Researcher: The target is a DUF6966 domain-containing protein from Salmonella enterica, and the binder is a nanobody, numbered sequentially along its chain.

Target sequence: MKEKIRSTINDIIIVLQDNNERYWGNIFKEYLILLDGDYEQCIYNMKTLYGGMGSFNDLVLHKAGIPDKDENNKLDLLRHELYGLLK

Starting nanobody: QVQLVETGGGSVQAGDSLTLSCAASERISTFFIIGWYRQVPGKEREPVAALLILSGIPNYADSVEGRFTISRDNAKNTMYLRMSSLKPEDTAVYYCAASYGAAPGLGYDYWGQGTQVTVSS

Backbone model:
Amino acid sequence: MKEKIRSTINDIIIVLQDNNERYWGNIFKEYLILLDGDYEQCIYNMKTLYGGMGSFNDLVLHKAGIPDKDENNKLDLLRHELYGLLK
Amino acid sequence: QVQLVETGGGSVQAGDSLTLSCAASERISTFFIIGWYRQVPGKEREPVAALLILSGIPNYADSVEGRFTISRDNAKNTMYLRMSSLKPEDTAVYYCAASYGAAPGLGYDYWGQGTQVTVSS
Repeated sequence: MKEKIRSTINDIIIVLQDNNERYWGNIFKEYLILLDGDYEQCIYNMKTLYGGMGSFNDLVLHKAGIPDKDENNKLDLLRHELYGLLK
Repeated sequence: QVQLVETGGGSVQAGDSLTLSCAASERISTFFIIGWYRQVPGKEREPVAALLILSGIPNYADSVEGRFTISRDNAKNTMYLRMSSLKPEDTAVYYCAASYGAAPGLGYDYWGQGTQVTVSS
């Protein structure tokens, strides 16, 4: 379970970096550190990624000011996968 | 109940430096992220700087990068914003903020009451 979560977070970081999302990329790097230091705290804190306006779940990736269909499809799959792993 | 109290605001001239402090009632090391925001009257509060506690990675608004530095002193339960090469457009009320989780936009859990910084040309 922990290793699946780590792998999914790493894949999310790659997508975020490829789309110039420096803030969210650094947030997920912070969660990687917390995952190793305090697994249960990490899982609890990551649930806020899916709550409310402006959360990670609301993030839309853009290219030249226009939402990028392929990159958002990649992100959607990964954040749905992560959501299932945080149970 | 986390209390955050800003100090160090004031009036300075363009080109001057100023350091803001924010004292916390809880240990800074227990937060996920800390930050500084600012607000010009009639405008929305905007991010200035943020610091991820475990990694120590800072994030700065483009308008202040290279001029401002966020830091903390865990022993004193205090975070700082060191501002150099101040410009009149840096004039605002500055707020410190902290959260136990990701804090997109204005989603921080705790806020200070603000301190005024005024930069004259």

Modeller: All structures and binding changes here are computed predictions, unconfirmed by measurement.

Researcher: Up, down or flat: how does the Y100H variant affect predicted binding?

Modeller: Flat. This CDR3 residue hydrogen bonds to target N45 through its backbone, which histidine does as well as tyrosine. Binder A102 loses its backbone hydrogen bond to target Y31, at no evident cost. The starting nanobody remains the working design.

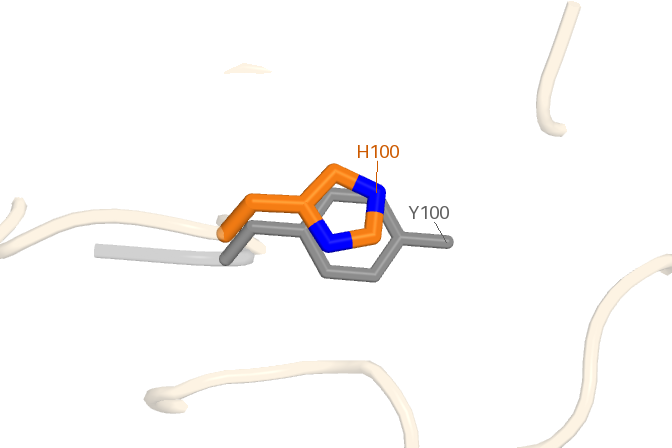
Y100H, with no target residue close enough to draw; close-ups show the old side chain in gray, the new in orange and target residues in blue. The close-ups each come from a single predicted structure, whose polar contacts are dashed; only those that persist from model to model count as bonds in the text.

Researcher: What is the net effect of F32M, in CDR1?

Modeller: A net loss in predicted binding. Phenylalanine rests against target I27, E30 and Y31, and methionine reaches the same residues. The difference may be fit, with a flat, rigid ring covering this helical surface better than a flexible chain. F32 stays.

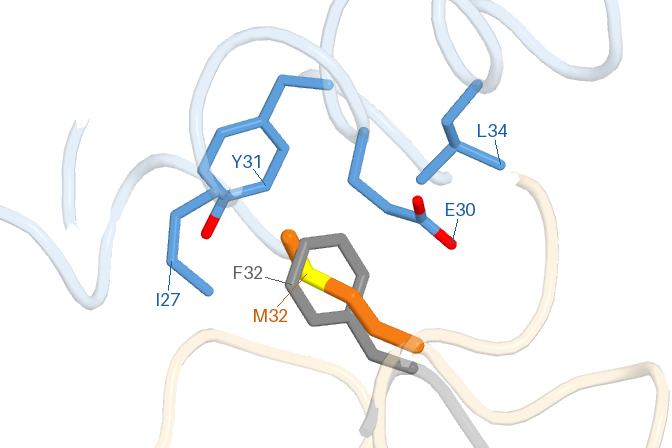
F32M with target I27, E30, Y31 and L34.

Researcher: Does I53K, in CDR2, give better affinity?

Modeller: No, far poorer predicted affinity. Both residues make a backbone hydrogen bond to target E30, and lysine adds no salt bridge. Binder A102's bond to target Y31 disappears, but it did so harmlessly with Y100H, so the contacts don't explain the drop. Perhaps isoleucine supports the loop's shape. It stays.

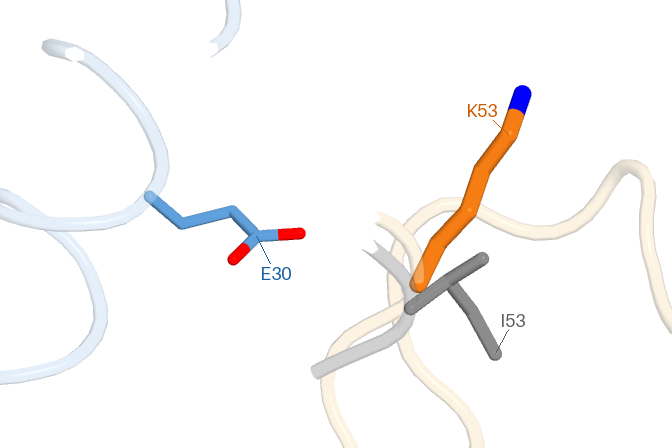
I53K with target E30.

Researcher: Does the L54Y variant show enhanced affinity over the working design?

Modeller: No, predicted affinity is diminished. Tyrosine keeps this CDR2 residue's backbone hydrogen bond to target E30 and lies against target E30, I33 and L34, just as leucine does. The larger, more polar ring finds no new partner and may suit that mostly greasy patch less well. We keep leucine.

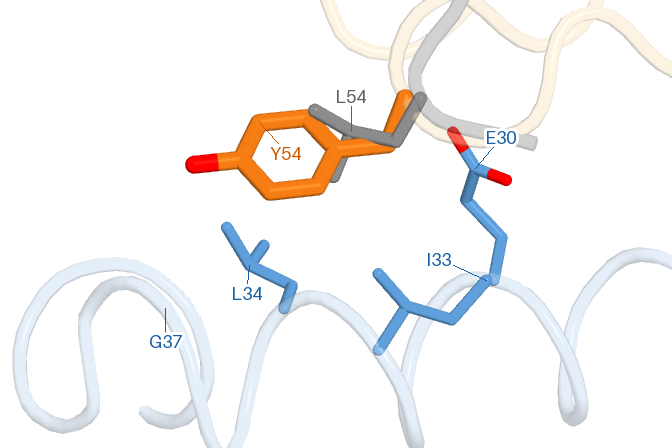
L54Y with target E30, I33, L34 and G37.

Researcher: How would binding shift if the binder took on F32S?

Modeller: It would likely weaken sharply. The variant has no reliably modelled placement on the target, so its contacts can't be read. Serine is presumably too small and polar to replace a ring covering target I27, E30 and Y31. Together with methionine's milder loss, that suggests both bulk and shape matter, and F32 remains.

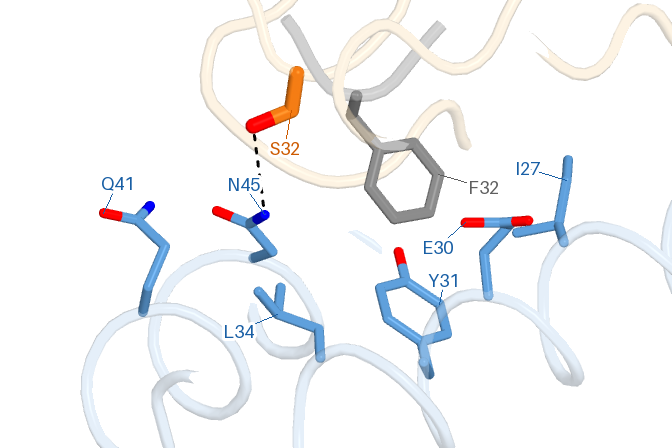
F32S with target I27, E30, Y31, L34, Q41 and N45.

Researcher: What does A102V, in CDR3, do to affinity?

Modeller: Leaves it about the same, in the prediction. Alanine touches target I27 and hydrogen bonds through its backbone to Y31. Valine keeps I27, adds target W24 and bonds to T48 instead. The extra nonpolar contact seems to bring no net benefit, so the working design is unchanged.

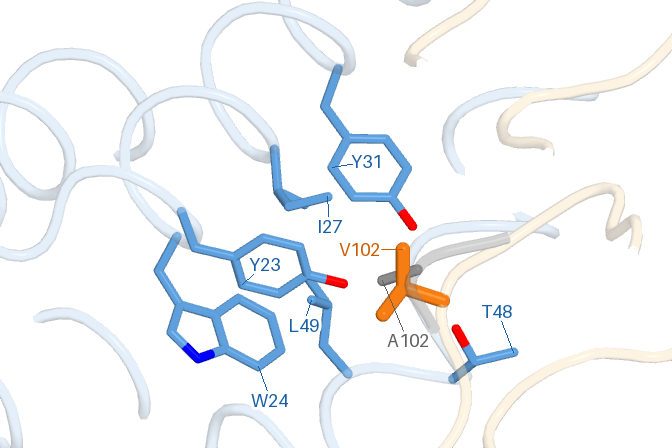
A102V with target Y23, W24, I27, Y31, T48 and L49.

Researcher: Up, down or flat for N59S, in CDR2?

Modeller: Flat, as modelled. Asparagine only grazes target Y23, and the shorter serine has no consistent contact with the target. There is apparently little to lose here, and we stay with N59.

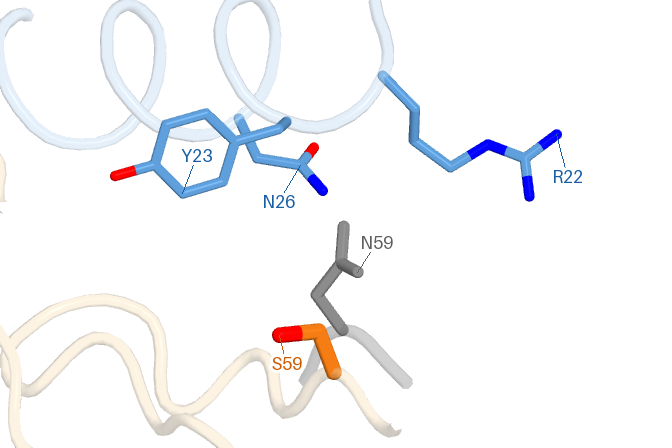
N59S with target R22, Y23 and N26.

Researcher: What is the net effect of P104F, in CDR3?

Modeller: A net gain in predicted binding. Proline sits against target W24, whereas phenylalanine only brushes target Y23, so the ring's own contacts hardly explain it. Elsewhere, binder F32 gains target N45 and binder Y108 gains target T48, while binder A102 loses its backbone bond to target Y31. Removing proline's backbone constraint may let the loop settle differently. P104F enters the working design.

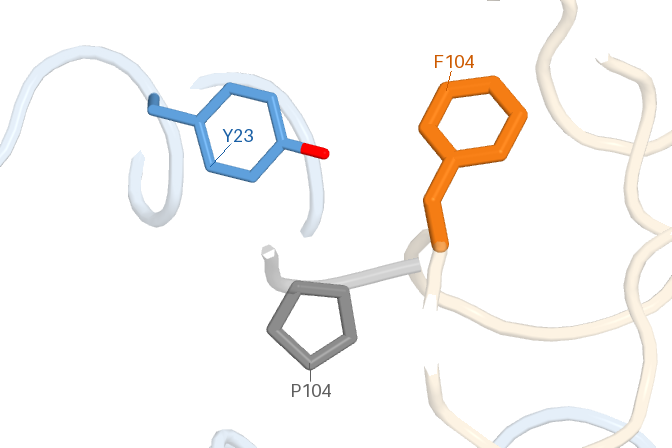
P104F with target Y23, the old binder laid onto the new pose.

Researcher: Does the binder's I33W, in CDR1, give better affinity?

Modeller: No, poorer predicted affinity. In the working design, isoleucine nestles against target Y23, but tryptophan holds no lasting contact with the target. In CDR3, contact with target S55 also passes from binder L106 to A103. The big ring may not fit where the compact isoleucine does, so we drop this swap.

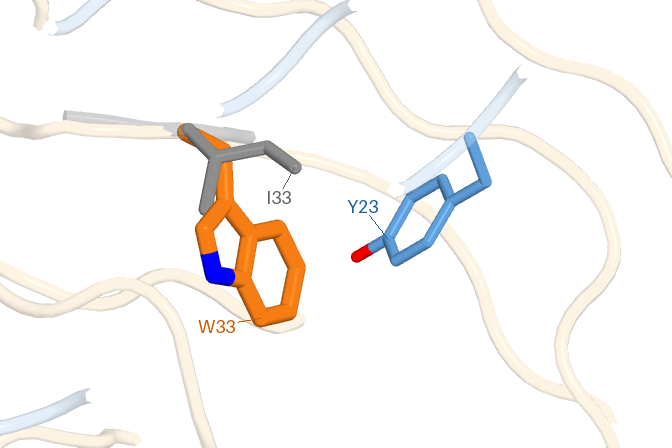
Binder I33W with target Y23.

Researcher: Does the L52V variant, in CDR2, show enhanced affinity?

Modeller: No, predicted affinity is greatly diminished. Leucine lies across target N26, I27 and E30, and with valine the binder has no trustworthy placement at all. Valine is also hydrophobic, but it is shorter and branches next to the backbone, so leucine's reach and shape probably matter. L52 stays.

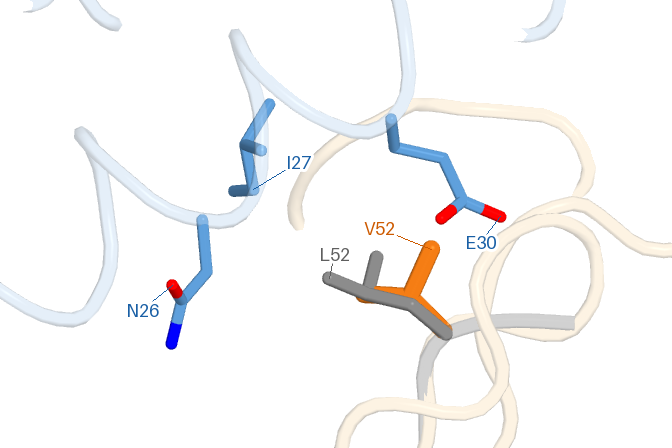
L52V with target N26, I27 and E30, the variant laid onto the earlier design's pose.

Researcher: How would binding shift with G101V, in CDR3?

Modeller: It would probably strengthen. Glycine merely skims target N45 and T48, while valine presses against both and reaches target Y44, plausibly filling empty space.

The surroundings adjust too. Binder A102 gives up its contact with target Y31 and moves its backbone hydrogen bond from target T48 to N45. Binder A103 gains a backbone bond to target Y23, binder F32 reaches target L34, and binder L106 leaves target S55. The gain may reflect this rearrangement as well as valine's own packing. The working design now carries P104F and G101V.

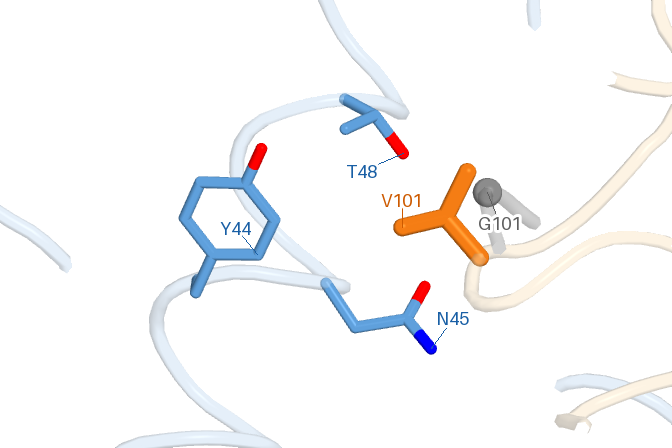
G101V with target Y44, N45 and T48.

Researcher: What does A102L do to affinity?

Modeller: Reduces it greatly, in the prediction. Leucine contacts target W24 and I27, and its backbone bonds to T48 in place of N45. Meanwhile binder F32 loses target I27, L34 and N45. Valine made similar contacts without penalty, though in the starting nanobody. Leucine's greater length, or the altered loop around it, may turn added bulk into crowding that displaces F32. Alanine stays.

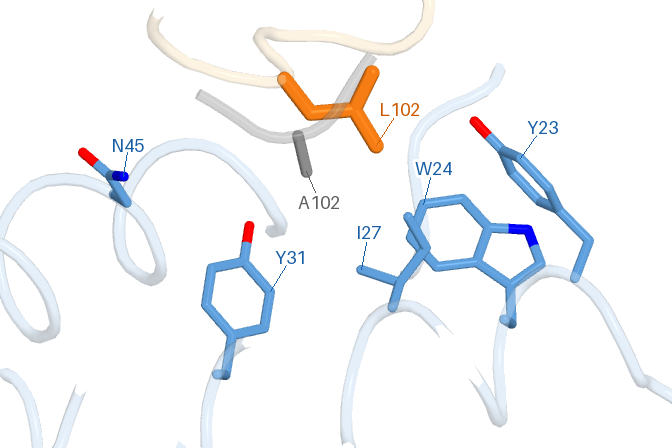
A102L with target Y23, W24, I27, Y31 and N45.

Researcher: Up, down or flat for Y108W, in CDR3?

Modeller: Up, as modelled. By this stage the tyrosine has no persistent target contact, and tryptophan makes only a glancing one with target Y23. Binder Y100 also loses its backbone hydrogen bond to target N45. These contacts don't account for the gain, although a larger ring might brace the loop. Y108W joins the working design.

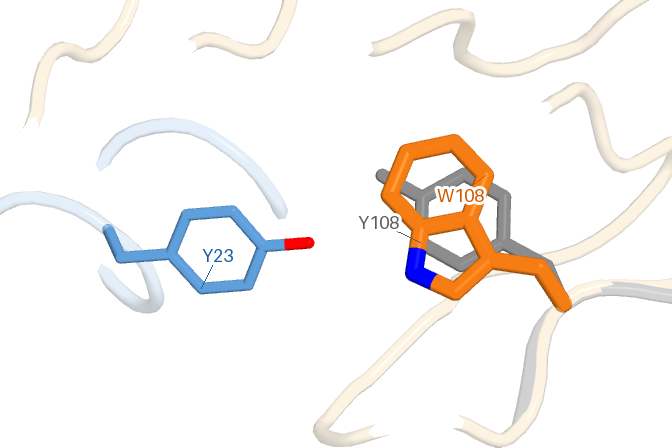
Y108W with target Y23.

Researcher: What is the net effect of N59D?

Modeller: No net effect on predicted binding. Asparagine now leans on target Y23 and hydrogen bonds to target N26. Aspartate keeps Y23 but exchanges that bond for a salt bridge with target R22, and the backbone of binder Y60 also bonds to R22. However, the binder's framework residue E65 loses its own salt bridge to that arginine. The gains and losses seem to cancel, and N59 remains.

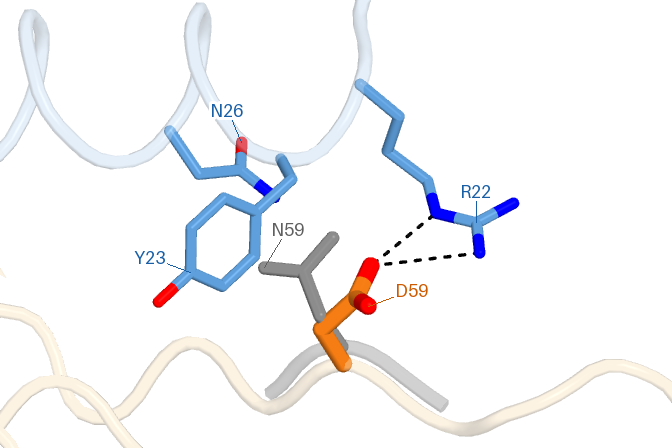
N59D with target R22, Y23 and N26.

Researcher: Does the binder's S55E, in CDR2, give better affinity?

Modeller: No, far poorer predicted affinity. Serine hydrogen bonds to target E30 through both backbone and side chain. Glutamate keeps the backbone bond and touches target I33, but loses the side-chain bond. It also puts a negative charge beside E30, so repulsion probably adds to the cost. We keep serine.

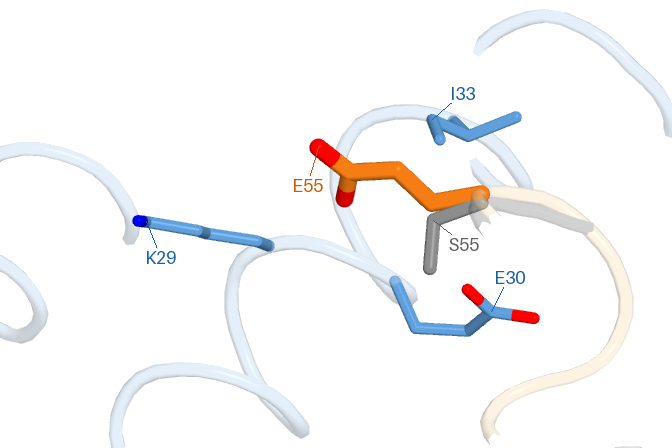
Binder S55E with target K29, E30 and I33.

Researcher: Does Y100H show enhanced affinity when made in the current working design?

Modeller: No, predicted affinity is comparable. Tyrosine and histidine alike make only faint contact with target Q41 and N45. As in the starting nanobody, the choice between these rings seems to matter little, and Y100 stays.

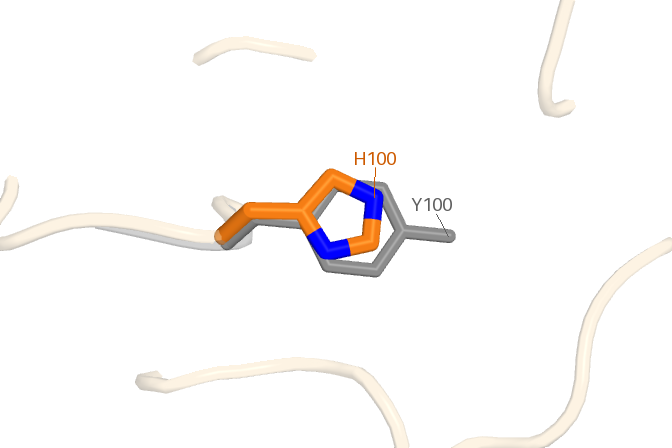
Y100H, with no target residue near enough to be drawn.

Researcher: Which design is best overall?

Modeller: The one carrying G101V, P104F and Y108W, all in CDR3. It is predicted to bind far better than the starting nanobody, and its interface is modelled with confidence.

Final nanobody: QVQLVETGGGSVQAGDSLTLSCAASERISTFFIIGWYRQVPGKEREPVAALLILSGIPNYADSVEGRFTISRDNAKNTMYLRMSSLKPEDTAVYYCAASYVAAFGLGWDYWGQGTQVTVSS

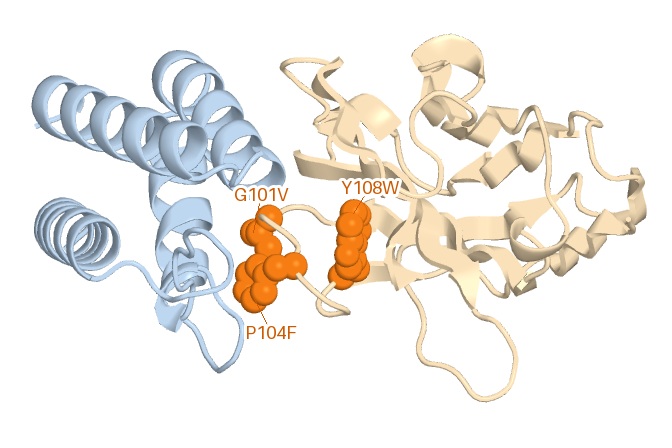
The whole final complex, with the target in pale blue, the binder in pale orange and the side chains that differ from the start as orange spheres.

Researcher: What does this target want from a binder?

Modeller: The predictions favor close-fitting hydrophobic side chains along the target helix that includes N26 to L34. That means phenylalanine at binder 32 over target I27, E30 and Y31, leucine at 52 over target N26, I27 and E30, and leucine at 54 against target I33 and L34. They also favor isoleucine at binder 33, against target Y23, and at 53. Target E30 is the polar anchor, bonded by the backbone of binder residues 53 to 55 and by the small hydroxyl side chain at 55.

In CDR3, they favor valine at 101 against target Y44, N45 and T48, and a small residue at 102, whose backbone bonds to target N45. Phenylalanine is preferred at 104, where it ends up against target W24, G54 and S55, and tryptophan at 108, for less clear reasons. Binder positions 59 and 100 tolerate the swaps tried.

The predictions argue against giving up the ring at binder 32, shortening 52, or putting tryptophan at 33, tyrosine at 54 or leucine at 102. They also disfavor lysine at 53 and an acidic side chain at 55, next to target E30.